Engineer: The target is dihydrodipicolinate reductase from Alphaproteobacteria, possibly just one domain: MLRSLAICGVLMLAALPARAEFATVQDRATFLDLVAGRTLSRPMVTLKVTPDGAISGQGALWQVTGAWTWREGYFCRDLNWGGDALGYDCQVVLARGDTIRFVAERGRGDQAEFKLR

The starting antibody Fv is: VH: DVQLQESGPSLVKPSQTLSLTCSVTGDSITNQGWSWIRKFPGNRLEYMGYVLNAELKGYNPSLKSRISITRDTSKNQYYLDLNSVTTEDTATYYCANFDGDYWGQGTLVTVSA VL: DIVLTQSPATLSVTPGNSVSLSCRASQSVSTYLHWYQQKSHESPRLLIKAASTLVSGIPSRFSGSGSGTDFTLSINSVETEDFGMYFCQQVLVKELTFGGGTKLEIK

Backbone model:
């Protein structure tokens, strides 16, 4: 006493827990909406990124200064830290709520995460 | 409650790369800066370098051409790579937090042909 | 680089006596100087940070003083567990450096 039904795959939605996933920041305007007027903060490191292309802040006891541009979907920056030039690098930017992530070497390198305050 | 443990080879041949791992438990490595220090025979300490994040790293100038310190936040580990070693790199290697409050127990690395 | 010169290189002392260990910097480090103890077969242990701040859990017989180029670690009434190496470290500039150390040994 079973009727064969040609199956329809209407899956009932399982209630998945909400997951915050990082989304890639793809343009300069979106990037500035996140960072302008805010402090990028993590333990021992604070930075400010301003619309005029400047970077300022502090790492441990030593001052950070630098410059940035937005190029081809990347945050490209040149930094000085306590008198040392850290070199030019272009980075993928991702965001999740009040967290911003930078991934060095066009997304192939190490990452750094900051809270936006 | 933070604990650090060095791991890696105890013997490395000249010209090879010395690679060490520091495993951190009791806190996320994203919450602090992290260092490598070594002690030579004769009780001399040398600060090798540190990492605060992917952007902010400092290296001893005498090692700058051959040292790299990296981290993997998903494994809660950070690493030392020292290229082109010689017998003068024989030392006990320590991982420590940047502030110097927490140290691993140290690992002796001998560089010998 | 900032060179830290520790003196004496070796200090022999009878337990119960007090000692002072010197660290001199080649240029001012303000108060950005730490002191460590390292006993045989142990990791370094931070004793004093920022020239004079005693780390929590370190016995009060240890104290630090000085600023600029001249720094002193004092141990009031040395105990047998105090023997070992003592290092100063400057943390003013990014090129962090240790002193050459003072060995404190039993007389």
């Amino acid at each position: 006493m079973l009727r064969s039904l040609a199956i329809c795959g209407v899956l009932m939605l399982a209630a998945l827990p909400a997951r915050a996933e990082f989304a890639t920041v793809q343009d300069r305007a979106t990037f500035l909406d996140l960072v302008a007027g805010r402090t990028l903060s993590r333990p021992m490191v604070t930075l400010k990124v301003t619309p005029d292309g400047a970077i300022s802040g502090q790492g441990a006891l030593w001052q950070v200064t630098g410059a940035w541009t937005w190029r081809e979907g990347y945050f490209c920056r040149d930094l000085n830290w306590g008198g040392d030039a850290l070199g030019y690098d272009c980075q993928v930017v991702l965001a999740r709520g009040d967290t911003i992530r930078f991934v060095a070497e066009r997304g192939r390198g190490d990452q750094a995460e900051f809270k936006l305050r | 409650d933070v604990q650090l443990q060095e791991s890696g080879p105890s013997l490395v041949k000249p010209s090879q790369t010395l690679s060490l791992t520091c495993s951190v438990t009791g806190d996320s490595i994203t919450n602090q800066g992290w260092s490598w220090i070594r002690k030579f025979p004769g009780n001399r300490l040398e600060y090798m370098g540190y990492v605060l994040n992917a952007e902010l790293k400092g290296y001893n100038p005498s090692l700058k051409s051959r040292i790299s310190i990296t981290r993997d936040t998903s494994k809660n580990q950070y690493y030392l790579d020292l290229n082109s070693v010689t017998t003068e790199d024989t030392a006990t290697y320590y991982c420590a937090n940047f502030d110097g409050d927490y140290w691993g127990q140290g690992t002796l690395v001998t560089v010998s042909a | 680089d900032i060179v830290l010169t520790q003196s004496p290189a070796t200090l022999s002392v009878t337990p119960g006596n007090s000692v002072s260990l010197s660290c001199r910097a080649s240029q001012s480090v303000s108060t950005y100087l730490h002191w460590y103890q390292q006993k045989s077969h142990e990791s370094p242990r931070l004793l004093i940070k920022a020239a004079s701040t005693l780390v929590s859990g370190i016995p009060s017989r240890f104290s630090g003083s000085g600023s600029g180029t001249d720094f002193t670690l004092s141990i009031n009434s040395v105990e047998t567990e105090d023997f070992g190496m003592y290092f100063c470290q400057q943390v003013l500039v990014k090129e962090l450096t240790f002193g050459g150390g003072t060995k404190l040994e039993i007389k």

Where does it sit?

Analyst: On a hydrophobic patch including Met44, Trp62 and Trp81, bordered by Arg42, Arg77, Asp84 and Asp110. Binder residues carry HC or LC for heavy or light chain, each numbered sequentially; unlabelled residues are the target's. All structures and binding effects here come from computation, not measurement.

Engineer: The starting design is our template. Is HC G33T + LC K94L enhancing, neutral or detrimental?

Analyst: Detrimental, by prediction. In the template, HC Gly33 grazes Met44, while LC Lys94 lies against Trp62, Trp81 and Gly82 and forms a salt bridge with Asp84. Leucine cannot make that bridge, which may matter, but the variant has no reliable pose and the changes can't be separated.

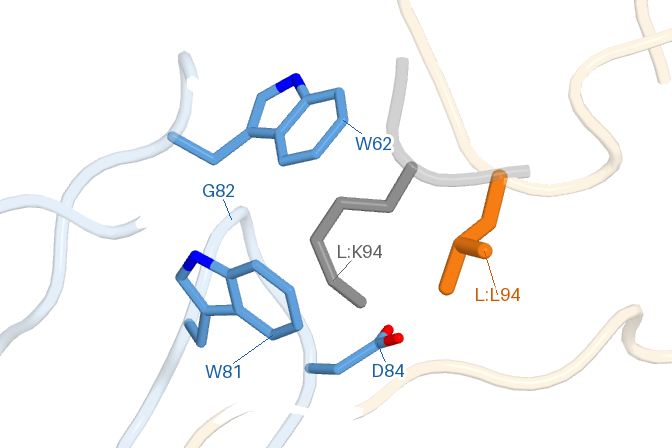
LC K94L overlaid on the template's pose near Trp62, Trp81 and Asp84, with the old side chain gray, the new orange and target residues blue. The close-ups each come from a single predicted structure, whose polar contacts are dashed; the text counts only contacts that most of the models share.

Engineer: Is HC T30V + HC F98D predicted to bind less well than the template?

Analyst: Yes, weaker binding is predicted, with the pose uncertain. HC Thr30 hydrogen-bonds to Arg42 through a backbone atom, and HC Phe98 rests on Met44, Ala60 and Trp62. A carboxylate plausibly suits that greasy surface poorly, though either change could contribute.

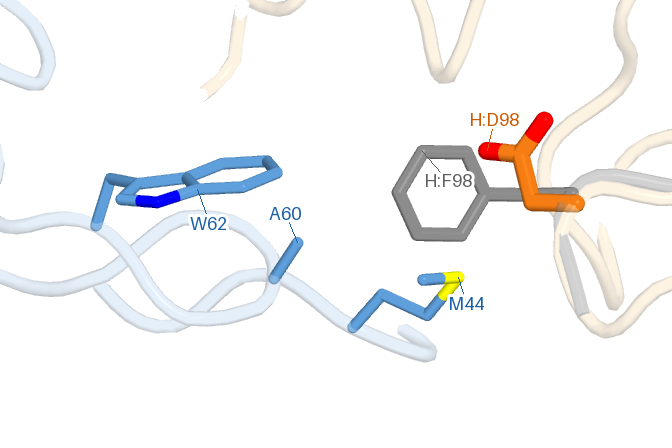
HC F98D overlaid on the template's pose beside Met44, Ala60 and Trp62.

Engineer: What's the likely effect of HC L56K?

Analyst: Likely a loss in predicted binding. HC Leu56, in CDR-H2, nestles against Val45, Val64 and Trp81. The lysine variant can't be placed confidently, but burying a charge among those side chains is presumably costly.

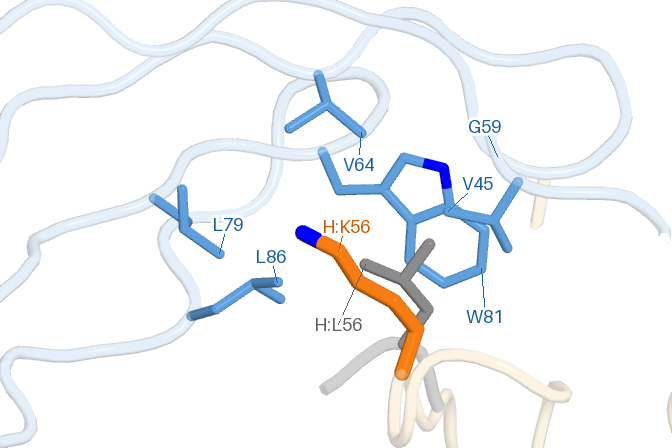
HC L56K overlaid on the template's pose among Val45, Val64 and Trp81.

Engineer: How would you classify HC L52Y + HC N53L?

Analyst: As detrimental in the model. HC Leu52 contacts Met44, Gly59, Ala60 and Trp81 and makes a backbone hydrogen bond to Arg42; HC Asn53 leans on Arg42 and Ala112. Tyrosine may be too bulky, or leucine a poor neighbour for arginine. No dependable pose settles it.

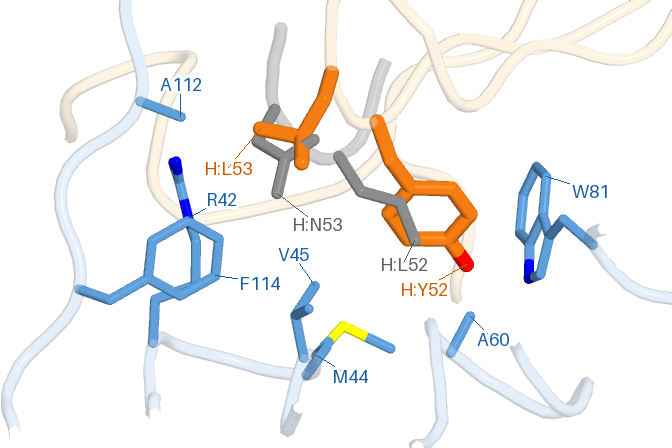
HC L52Y + HC N53L with Arg42, Met44, Trp81 and Ala112.

Engineer: Is HC F98H expected to bind less well than the template?

Analyst: Yes, that is the prediction, again without a trustworthy pose. Histidine keeps a ring in CDR-H3, but a smaller, more polar one. I infer that Met44, Ala60 and Trp62 prefer a nonpolar face.

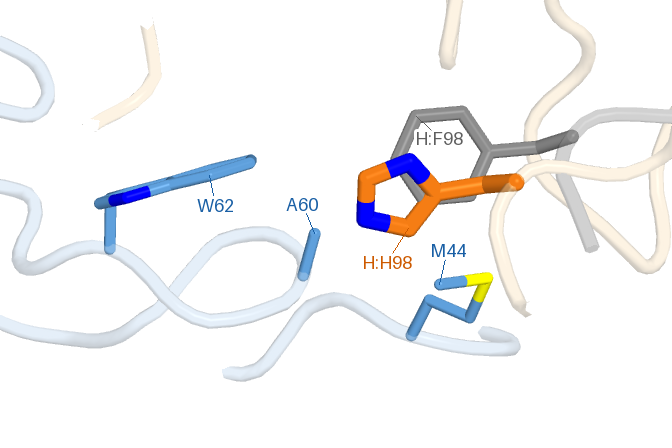
HC F98H beside Met44, Ala60 and Trp62.

Engineer: What is HC A54F + LC E95Q likely to do?

Analyst: Likely improve binding, as modelled. HC Ala54 touches Asp110 and Gln111; phenylalanine also reaches Ala104 and Ala112. LC Glu95 sits near the like-charged Asp84, whereas glutamine is neutral and makes no persistent contact. Added packing, relieved repulsion or both could explain it. This design becomes the template.

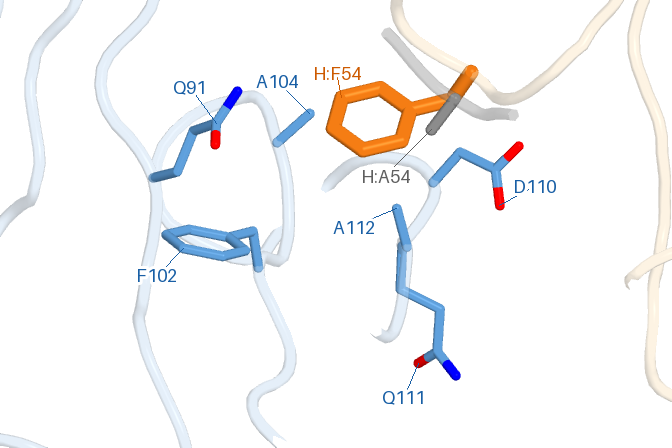
HC A54F with Ala104, Asp110, Gln111 and Ala112.

Engineer: Classify HC F54E + LC V93T for predicted affinity.

Analyst: Predicted to be enhancing, so both changes carry forward. HC Glu54 gives up the ring's packing and only brushes Arg42 and Asp110, while LC Thr93 skims Trp62 as valine does. Elsewhere, HC Asn53 settles on Arg42 and LC Val91 on Leu61, but the backbone bonds from HC Thr30 and HC Leu52 to Arg42 disappear. Attraction between glutamate and Arg42 might help, though the contacts don't clearly explain the gain.

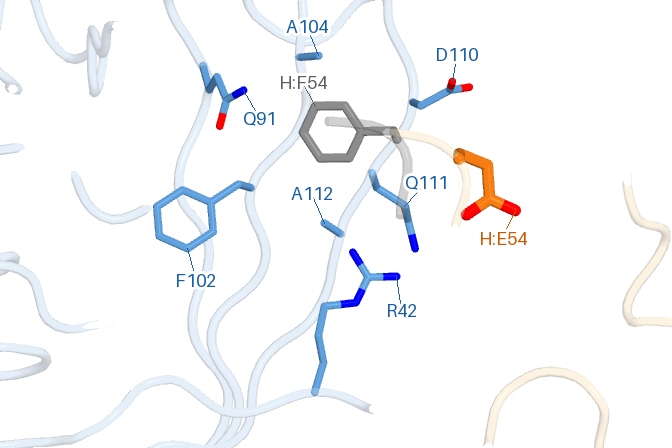
HC F54E with Arg42, Ala104, Asp110, Gln111 and Ala112.

Engineer: Would HC N31V + HC L56R be expected to weaken binding?

Analyst: Yes, much weaker binding is predicted, with no reliable pose. HC Asn31 hardly reaches Pro43, while HC Leu56 lies on Trp81 in this template. Arginine echoes the earlier lysine, suggesting that positive charge fits badly there, although the valine may share responsibility.

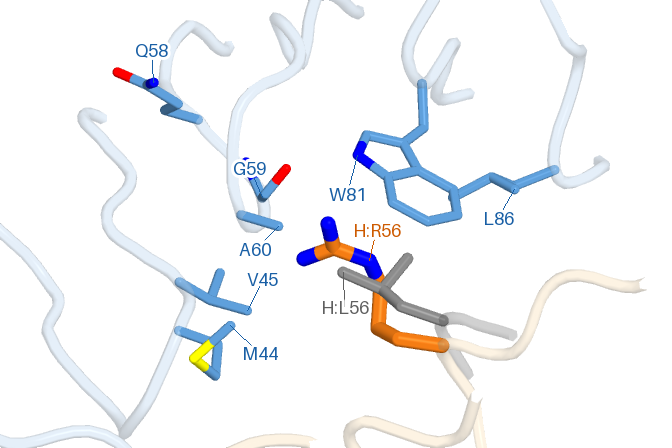
HC L56R overlaid on the template's pose near Val45, Trp81 and Leu86.

Engineer: What's the likely result of HC G33F + LC T93W?

Analyst: Likely a large loss in computed binding. Where glycine only grazes Met44, HC Phe33 covers Met44, Ala60 and Trp81. However, the pose shifts, HC Leu52 loses those same partners, and HC Glu55 approaches the like-charged Asp89. The ring seems to displace an existing contact. LC Trp93 still only skims Trp62, and its share is unknown.

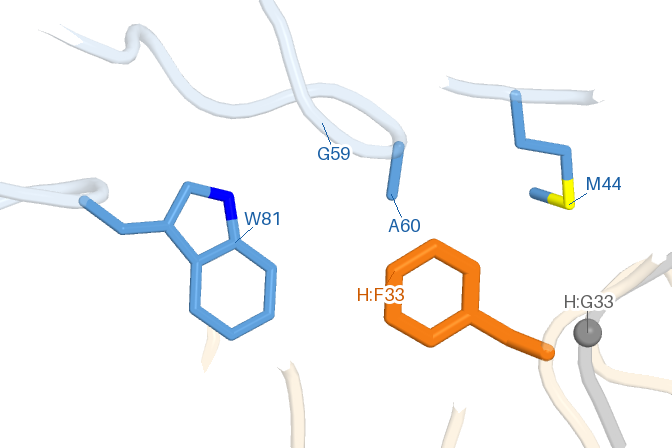
HC G33F with Met44, Gly59, Ala60 and Trp81.

Engineer: Is HC N31S + LC L96F enhancing, neutral or detrimental?

Analyst: Detrimental, as computed. HC Ser31 stays as marginal to Pro43 as asparagine. LC Phe96 presses on Trp62, which leucine only brushes in this template, but LC Val91 loses Leu61. That may be an unfavorable trade within CDR-L3, though neither change is isolated.

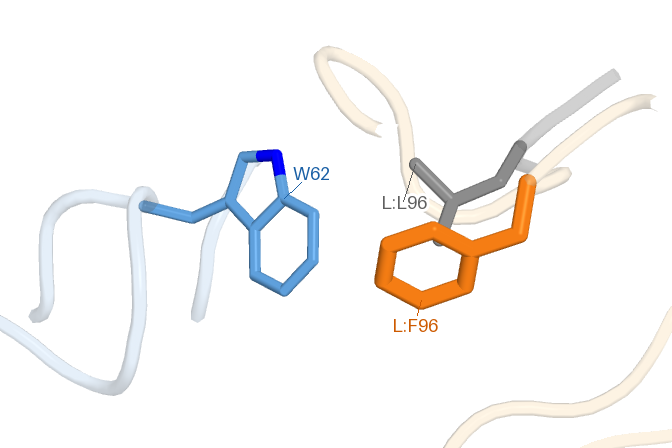
LC L96F beside Trp62.

Engineer: Would HC Y50L + HC L56I be predicted to bind less well?

Analyst: Yes, poorer binding is expected. HC Leu50 keeps tyrosine's partners, Trp62 and Trp81, and HC Ile56 adds Val45 to Trp81. HC Leu52 also gains contacts, but LC Lys94 loses a hydrogen bond to the Trp81 backbone. That bond, or an aromatic ring against the tryptophans, may be worth more than the additions.

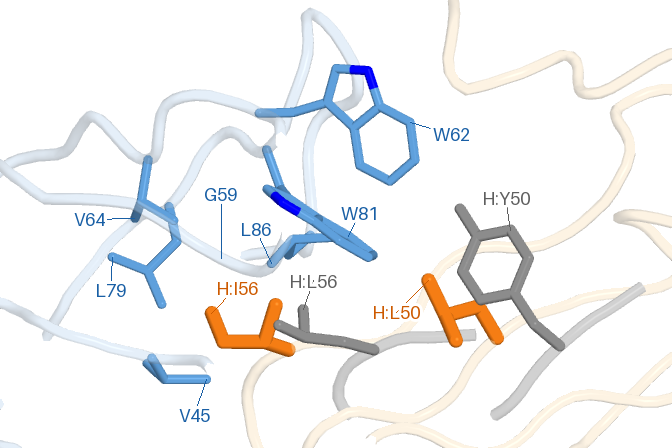
HC Y50L + HC L56I with Val45, Trp62, Val64 and Trp81.

Engineer: What's the likely effect of HC E54I?

Analyst: Likely a steep drop in predicted binding. Isoleucine lies against Asp110, Gln111 and Ala112, more contact than glutamate makes, and Leu61 swaps LC Val91 for LC Tyr32. This lone change shows that the model prefers glutamate to isoleucine here, perhaps because this polar edge near Arg42 rewards charge more than packing.

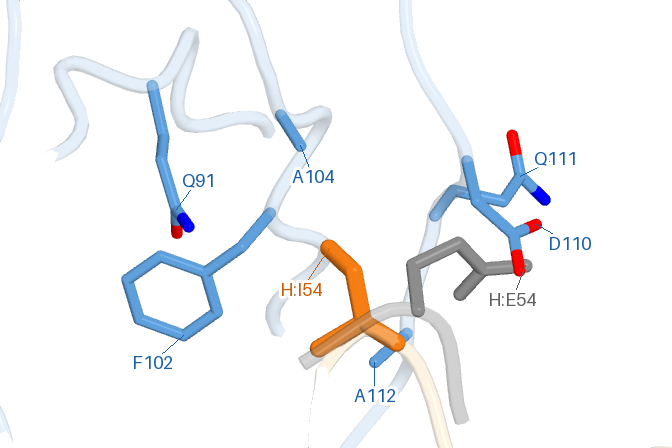
HC E54I near Asp110, Gln111 and Ala112, with the old binder laid onto the new pose.

Engineer: How does HC F98L classify?

Analyst: As strongly detrimental, by prediction. Leucine keeps Trp62 and picks up Leu61 but leaves Met44 and Ala60. The pose moves: LC Val91 and LC Thr93 gain backbone hydrogen bonds to Trp62, while HC Tyr50 leaves Trp81 and HC Glu55 loses its salt bridge with Arg77. Taken with histidine, this suggests the position needs both a broad ring and hydrophobicity.

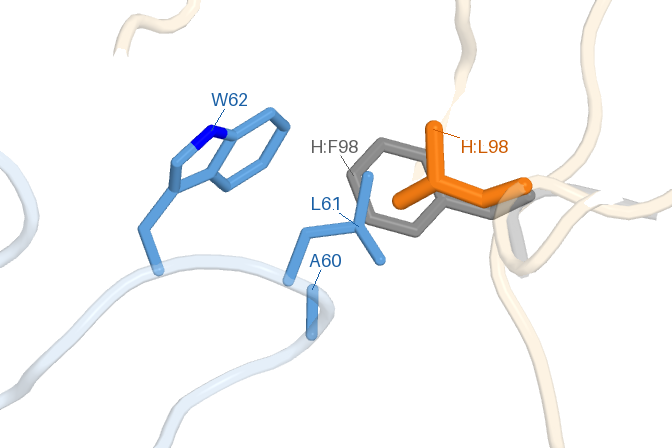
HC F98L near Ala60, Leu61 and Trp62, with the old binder laid onto the new pose.

Engineer: Would HC L52P + LC K94I be expected to bind less well?

Analyst: Yes, far less well in the model, despite some new contacts nearby. HC Pro52 keeps Trp81 and reaches Val45 but gives up Met44 and Ala60. LC Ile94 still meets both tryptophans, yet can form neither lysine's salt bridge with Asp84 nor its hydrogen bond to the Trp81 backbone. Either loss could be responsible.

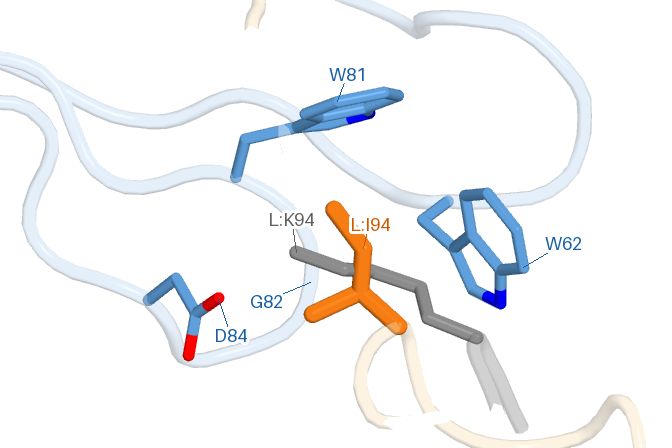
LC K94I with Trp62, Trp81, Gly82 and Asp84.

Engineer: What's the likely outcome of HC L56F?

Analyst: Likely a gain in modelled binding, and the change is kept. Leucine contacts only Trp81 in the template, while phenylalanine spans Val45, Gly59, Val64, Trp81 and Leu86. The larger nonpolar ring appears to fill a hydrophobic hollow that leucine leaves partly empty.

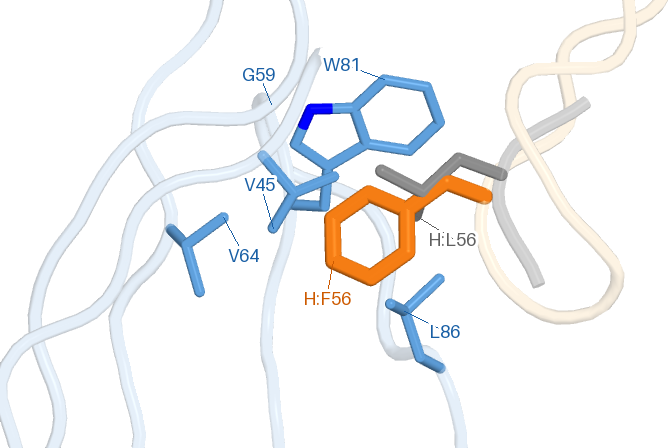
HC L56F among Val45, Gly59, Val64, Trp81 and Leu86.

Engineer: Which design is best overall?

Analyst: That one, carrying HC A54E + HC L56F + LC V93T + LC E95Q relative to the start. It is predicted to bind far better than the starting design, with moderate confidence in the interface: VH: DVQLQESGPSLVKPSQTLSLTCSVTGDSITNQGWSWIRKFPGNRLEYMGYVLNEEFKGYNPSLKSRISITRDTSKNQYYLDLNSVTTEDTATYYCANFDGDYWGQGTLVTVSA VL: DIVLTQSPATLSVTPGNSVSLSCRASQSVSTYLHWYQQKSHESPRLLIKAASTLVSGIPSRFSGSGSGTDFTLSINSVETEDFGMYFCQQVLTKQLTFGGGTKLEIK

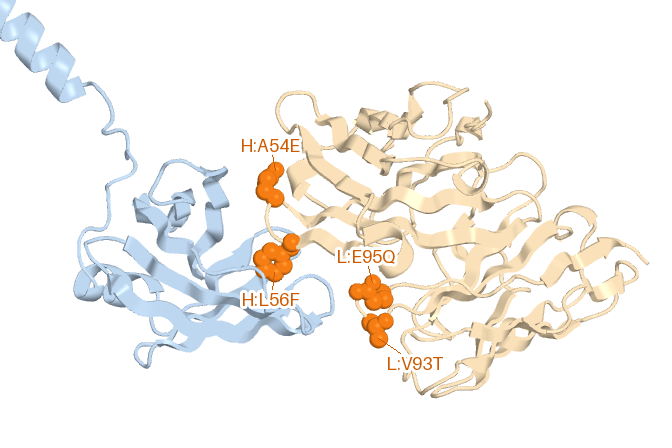
The final complex, target pale blue and binder pale orange, with side chains that differ from the start as orange spheres.

Engineer: So what does this target want from a binder?

Analyst: The predictions favor nonpolar rings at the centre: HC Phe98 on Met44, Ala60 and Trp62, and HC Phe56 between Val45, Val64, Trp81 and Leu86. They also support keeping HC Tyr50 and HC Leu52 against Trp81, though that evidence comes from paired changes.

Around the rim, they favor HC Glu54 over isoleucine, and the best design keeps HC Glu55 paired with Arg77 and LC Lys94 with Asp84, beside a neutral LC Gln95. They argue against positive charge at HC 56, smaller or polar replacements for HC Phe98 and, more tentatively, bulk at HC 33 or a purely hydrophobic residue at LC 94. Extra contact alone does not reliably improve predicted binding, especially when it displaces an established interaction.